# Mutating a minibinder against a Longimonas peptidyl-prolyl cis-trans isomerase

The target is a peptidyl-prolyl cis-trans isomerase from Longimonas.

Target sequence: MAEAKKGDTVHIHYTGRLQDGTVFDSSREREPISFELGAQKVIPGFEKLVEGMEPGDTKTGTITPEDGYGERRDDMVMDVDRESLPDEIDPEVGQQLQMHTQQGQAVPVQIAKVEDDHITVDANHPLAGRTLEFDVEVIEVESGDGEADEGGSNIITP

Starting binder: SFYYELPNGYITPMPKPKSLAELFKNIIEENRKDSKQMIEQAKDPELRKDLKELLEIIESGRGGVLTIYLHEKLMERFMEDVRRNQ

Co-folded model of the target and the binder:
């Protein structure tokens, strides 16, 4: 009854780590994140980890790239002529840049390599290709109507 | 995605990150600005609603790396919205 299932809104604290133990994000100093389970609003591995948990439960799960932010894609790595860089930029490996499309969209990239006549930029998600470890704690589960059974008539009491 | 090919685009600097956490903070801040622009331009009312929900999560400080995934999904819907209304 209280187990998190597709259609429910869940309220979660999490800590995300790389395999070497480096924390890349944590909600512990913020309010819990909330989302509708099954609505594809978070990475698939996170949804799989949370499904079936109850309020007060904690769990640690390993998320492969397939269920996380994907594998690295070579077609997201490109060379940019040094002449295209604004004069104020002295490029360094690891520096972030914003690339702006004709459609007005802005894409953050990171400099992967600097050469005499061009730089190489990488638009992959920084966690692409990485196996992730998430610690999660379910704070609250709000049941959704009409998602779990044929009747769709549930009475939810907090 | 295909918006990463920018032969006619331009480049601006971002703050230099000192850590992986700061790199994500920079991305999330740019996603916040981008979400505001998409809300102003989106024609589909359901897309606009979903973008406003994302923006609220980011601005309340409740999100984090997990909001980057949602922003990417909504960006794809936005590009389709723009294409359909040309």
């Amino acid at each position: 009854m209280a187990e998190a299932k597709k259609g429910d809104t869940v309220h979660i604290h999490y800590t995300g780590r790389l395999q070497d133990g480096t924390v890349f994000d944590s909600s512990r100093e913020r309010e819990p994140i909330s989302f509708e389970l099954g609505a594809q609003k978070v990475i698939p591995g996170f949804e799989k980890l949370v499904e079936g948990m109850e309020p007060g439960d904690t769990k640690t799960g390993t998320i492969t790239p397939e269920d996380g932010y994907g594998e690295r894609r070579d077609d997201m790595v490109m060379d940019v002529d040094r002449e295209s860089l604004p004069d104020e930029i002295d490029p360094e490996v690891g520096q972030q840049l914003q690339m702006h499309t004709q459609q007005g969209q802005a894409v953050p990239v990171q400099i992967a390599k600097v050469e005499d006549d061009h730089i190489t930029v990488d638009a992959n998600h920084p966690l692409a290709g990485r196996t992730l470890e998430f610690d999660v704690e379910v704070i609250e589960v709000e049941s959704g109507d009409g998602e779990a059974d044929e009747g769709g008539s549930n009475i939810i009491t907090p | 995605s295909f918006y990463y090919e920018l032969p006619n685009g331009y480049i601006t600097p971002m703050p230099k990150p000192k850590s992986l956490a700061e790199l994500f903070k920079n991305i999330i801040e740019e996603n916040r600005k981008d979400s505001k622009q998409m809300i102003e331009q989106a024609k589909d009312p359901e897309l606009r609603k979903d973008l406003k929900e994302l923006l609220e999560i980011i601005e309340s400080g409740r999100g984090g790396v997990l909001t980057i995934y949602l922003h990417e999904k909504l960006m794809e819907r936005f590009m389709e919205d723009v294409r359909r209304n040309q």

Every structure and binding outcome here is computed rather than measured.

## Round 1

The I27->V/K73->F variant is likely to bind less avidly than the starting binder, which remains the working design. In the binder's first helix, I27 touches target P108 and P126, while the shorter valine reaches only P108. Binder position 73 makes no lasting contact either way, so the valine is the likelier cause.

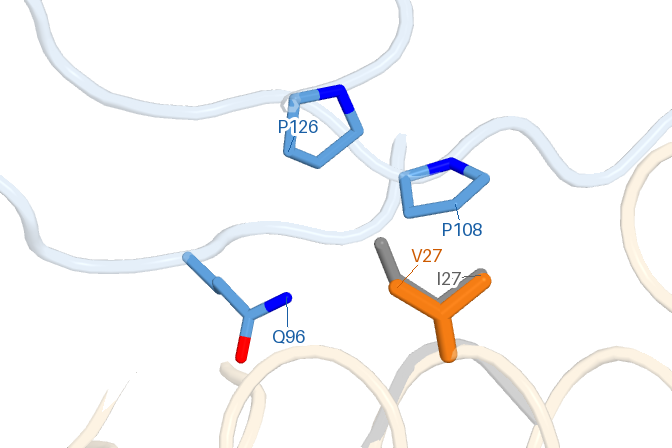
I27->V near target P108 and P126, with the old side chain gray, the new one orange and target residues blue. These views use one predicted model apiece and draw its polar contacts as dashes; a bond that most other predictions lack is treated as absent in the text.

## Round 2

The predicted verdict on D34->N/M79->F is improved binding, and both mutations enter the working design. Binder D34 only grazes the target, whereas asparagine, whose amide can donate a hydrogen bond, bonds to the backbone of target A106 and rests against Q105. In the third helix, binder position 79 trades target Q105 for T101 and Q103. Either change could account for the gain.

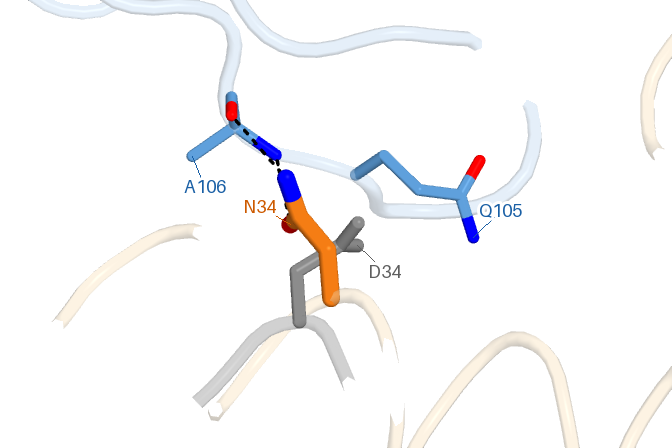
D34->N beside target Q105 and A106.

## Round 3

Adding I11->W/L20->Q is expected to weaken binding, so neither is kept. On the binder's strand, tryptophan retains the contacts with target V80, L85 and L97 and adds M99. In the first helix, polar glutamine loses leucine's hold on target L18 and F24. That hydrophobic loss is a plausible cause, though tryptophan's bulk may contribute.

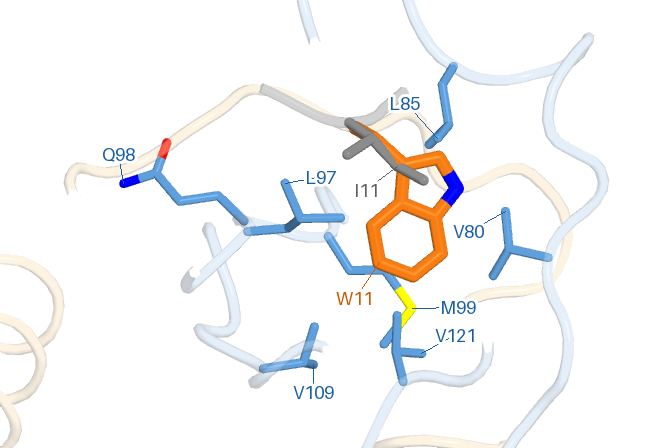
I11->W among target V80, L85, L97 and M99.

## Round 4

When F2->Y/P7->I is introduced, the modelled complex is tighter, and both mutations carry forward. Binder loop position 2 moves from target M76 to V107. Binder I7 gains a backbone hydrogen bond with target H100, perhaps because isoleucine has the backbone NH that proline lacks. The two contributions cannot be separated.

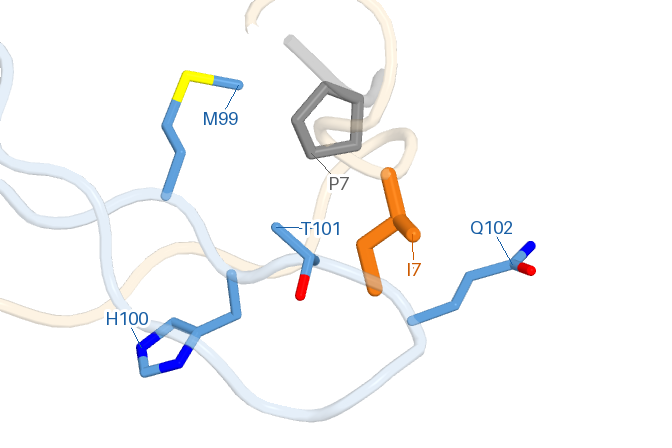
P7->I alongside target H100, T101 and Q102.

## Round 5

The E30->Y/R62->N variant is predicted to bind less avidly than the working design and is dropped. Tyrosine preserves the hydrogen bond to target Q98 and reaches P108, while asparagine bonds to the backbone of target E31. Nearby, binder G63 loses its bond to target R30. These mixed changes do not clearly explain the decline.

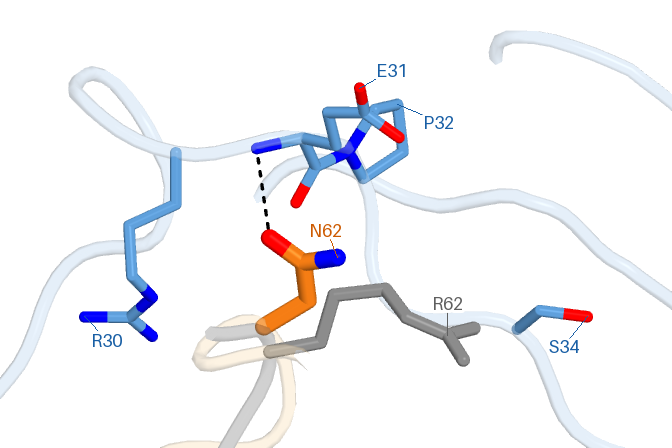
R62->N near target R30, E31 and S34.

## Round 6

For G63->Q/L70->I, the computed verdict is worse binding, and the working design stands. Glutamine in this binder loop loses glycine's backbone hydrogen bond to target R30, whereas isoleucine still meets target K41 as leucine does. Glycine permits unusual backbone angles, which the loop may need.

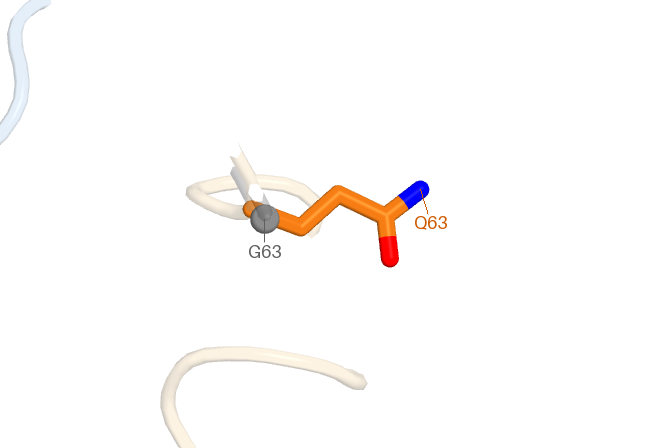
G63->Q, with no target residue close enough to draw.

## Round 7

Adding A21->I/F78->T should leave predicted binding about the same, and the pair is not adopted. Isoleucine in the first helix touches target V23 as well as F24, but threonine gives up the ring's contacts with target Q103 and Q105. Gain and loss may cancel, or both may matter little.

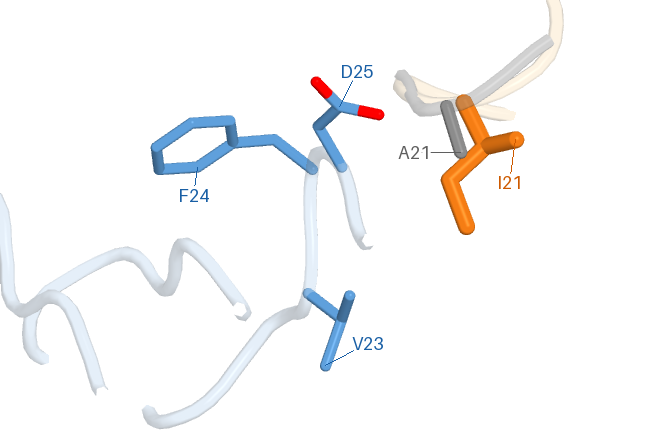
A21->I beside target V23, F24 and D25.

## Round 8

With L23->Y/E30->F, the complex is predicted to be weaker, so both are set aside. Tyrosine adds a contact with target Q110. Phenylalanine reaches target A106 and P108 but cannot hydrogen-bond to Q98, and binder N34 loses its packing against target Q105. Two new rings may be too bulky for this face of the first helix.

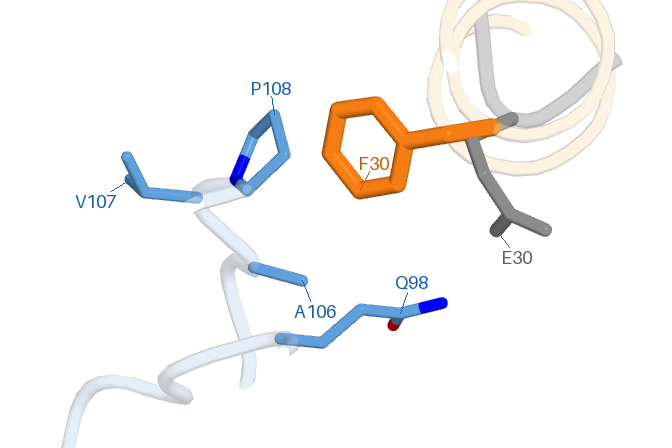
E30->F near target Q98, A106 and P108.

## Round 9

The G64->E/L66->H variant is expected to bind less avidly than the working design and is discarded. Binder L66, in the third helix, occupies a hydrophobic pocket formed by target Y14, I33, V42 and F46; the more polar histidine loses I33. Glutamate leans on target R30, while binder G63 loses its bond to that arginine. Either disturbance could be responsible.

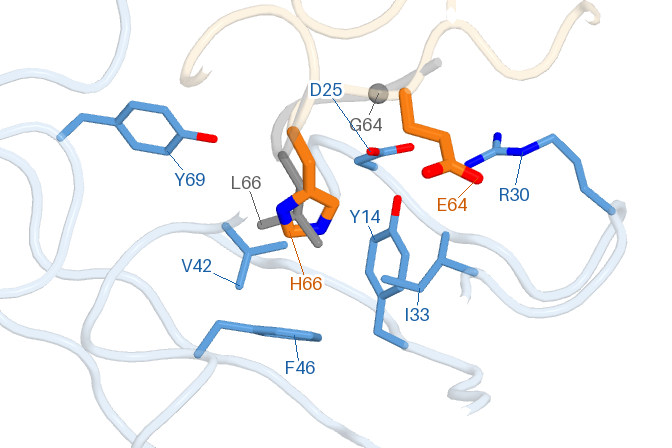
G64->E/L66->H with target Y14, R30, I33, V42 and F46.

## Round 10

The predicted verdict on I11->V/A21->G is steady binding, leaving the working design unchanged. Valine keeps target L85 and exchanges V80 and L97 for M99, while glycine only brushes target F24. Both binder positions appear to tolerate a smaller residue.

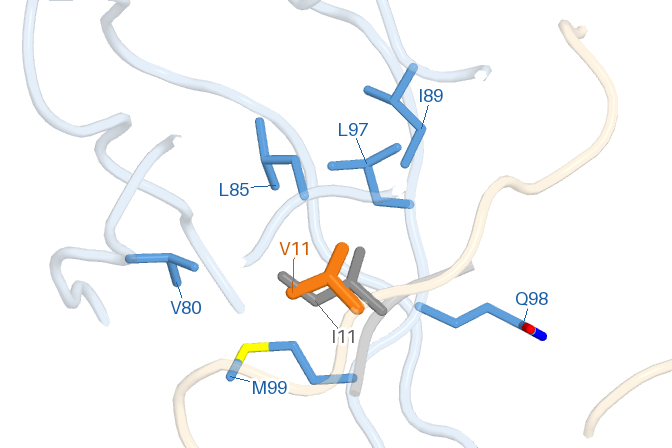
I11->V among target V80, L85, L97 and M99.

## Round 11

Adding G61->Q/L66->V is predicted to weaken binding, and neither is retained. Binder position 61 scarcely meets target R30 before or after. Valine holds target V42 and F46 but loses Y14 and I33, suggesting that this pocket needs reach as well as hydrophobicity. Replacing the loop glycine could also carry a cost.

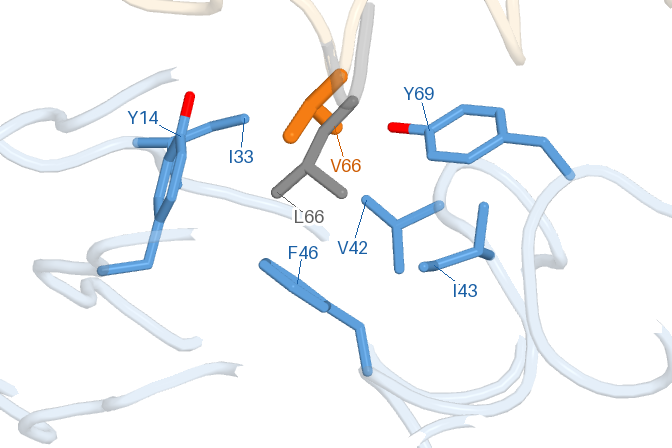
L66->V near target Y14, I33, V42 and F46.

## Round 12

When Q37->M/F78->N is introduced, the computed complex is weaker, so the working design stays. Binder Q37 hydrogen-bonds to the backbone of target G104 and Q105, which methionine merely lies against. Asparagine loses most of the ring's contact with target Q103 and Q105. Since removing that ring is tolerated in round 7, the missing hydrogen bonds seem the likelier cause.

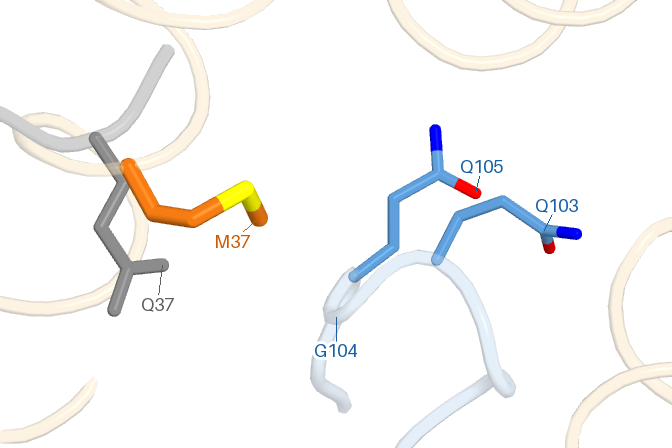
Q37->M beside target Q103, G104 and Q105.

## Round 13

The G9->A/L70->W variant is likely to bind about as well as the working design and is not carried forward. Alanine brings its loop into contact with target M99 and H100, with no evident net benefit. Tryptophan lies against target K41 just as leucine does, so its extra surface finds no new partner.

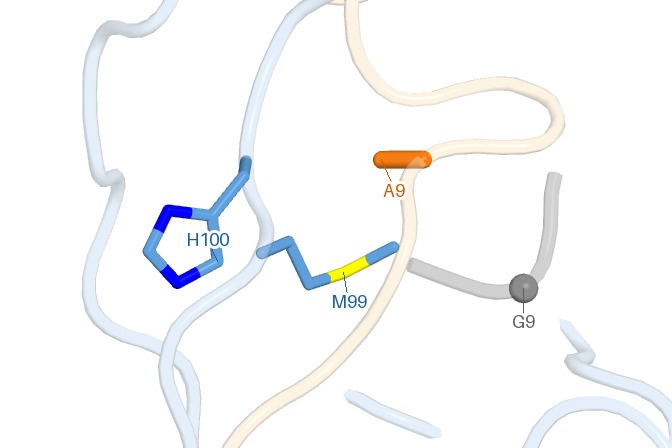
G9->A near target M99 and H100, with the old binder overlaid on the new pose.

## Round 14

For Y2->L/G61->L, predicted binding worsens, and both are dropped. Binder position 2 shifts from target V107 back to M76. Leucine at binder position 61 hardly engages the target, and binder G63 loses its bond to target R30. Both replacements of binder G61 accompany declines, hinting that glycine suits this loop, though neither is tested alone.

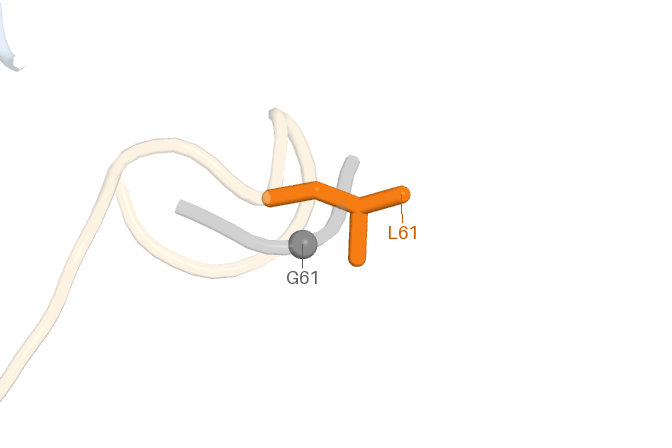
G61->L, with no target residue near enough to show.

## Round 15

Adding T12->Y/F24->Y to the binder is expected to make binding weaker, so neither is kept. Binder Y12 maintains the strand's backbone pairing with target Q98 but loses threonine's hydrogen bond to target H100. Binder Y24 keeps the contacts with target F24, H125, P126 and L127. The lost bond may explain the result, although the added hydroxyl at position 24 could also fit poorly.

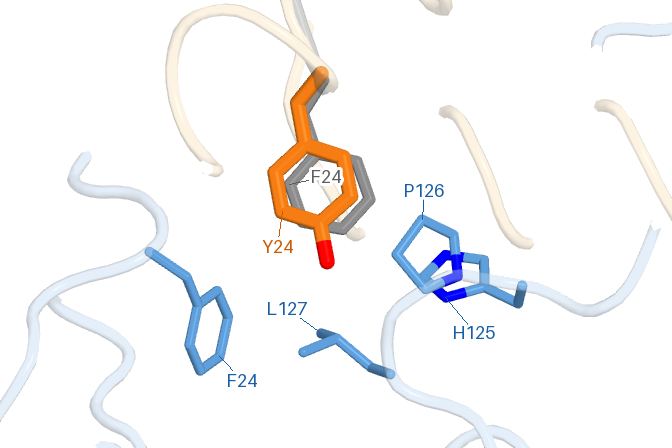
Binder F24->Y among target F24, H125, P126 and L127.

## Round 16

With P17->A/E30->I, the modelled complex is tighter, and both join the working design. Alanine largely withdraws from target Q96. Isoleucine leaves target Q98 for A106, while binder T12 and P13 pick up hydrogen bonds to that glutamine. A compact hydrophobic residue may fit position 30 better than the rings tried earlier, but removing the loop proline could also help.

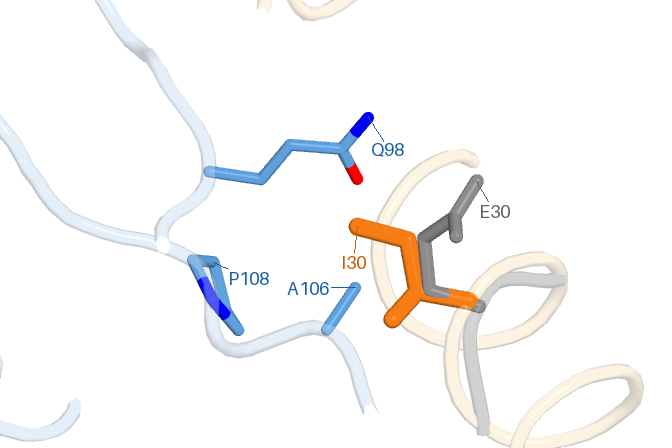
E30->I near target Q98, A106 and P108.

## Round 17

The L23->V/F24->H variant is predicted to bind about as well as the working design and is not adopted. Valine still touches target Q96 and P126 and gains a backbone hydrogen bond to the former. Histidine loses target H125 but bonds to the backbone of target F24, possibly an even trade.

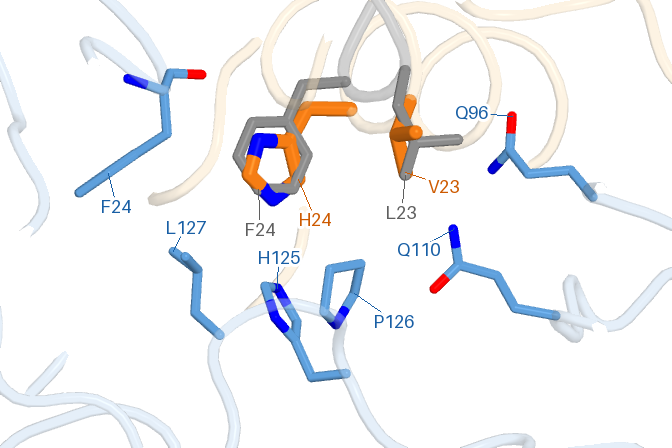
Binder L23->V/F24->H with target F24, Q96, H125 and P126.

## The final design and what the target favors

The best design carries F2->Y/P7->I/P17->A/E30->I/D34->N/M79->F. It is predicted to bind far better than the starting binder, with a confidently modelled interface.

Final binder: SYYYELINGYITPMPKAKSLAELFKNIIEINRKNSKQMIEQAKDPELRKDLKELLEIIESGRGGVLTIYLHEKLMERFFEDVRRNQ

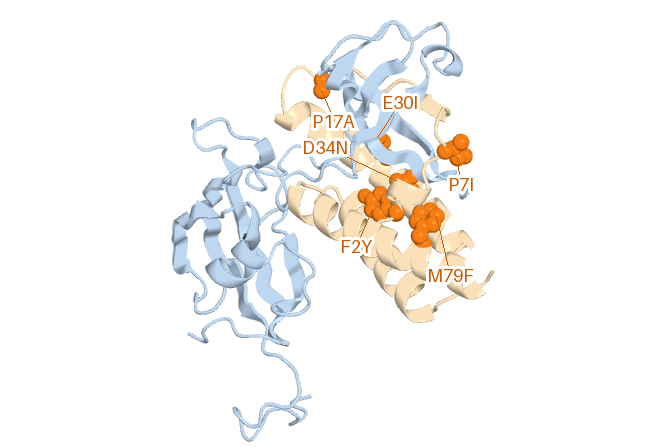
The final complex, with the target pale blue, the binder pale orange and side chains that differ from the start as orange spheres.

Because the mutations come in pairs, preferences at single positions are inferences. The predictions favor hydrogen bonds along target Q98 to A106, supplied by the binder's backbone at positions 7 and 12, threonine at 12, and amide side chains at 34 and 37. Tyrosine at binder position 2, alanine at 17, isoleucine at 30 and phenylalanine at 79 also accompany gains.

For hydrophobic contact, they favor leucine at binder position 66, in the pocket of target Y14, I33, V42 and F46, and leucine at 20, against target L18 and F24. Isoleucine or valine suits binder position 11, and phenylalanine or histidine suits 24, while 21, 70 and 78 allow some variation.

The predictions argue against shortening binder L66, putting polar residues at 20 or 66, placing aromatic rings at 12, 23 or 30, and replacing the loop glycines at 61, 63 and 64.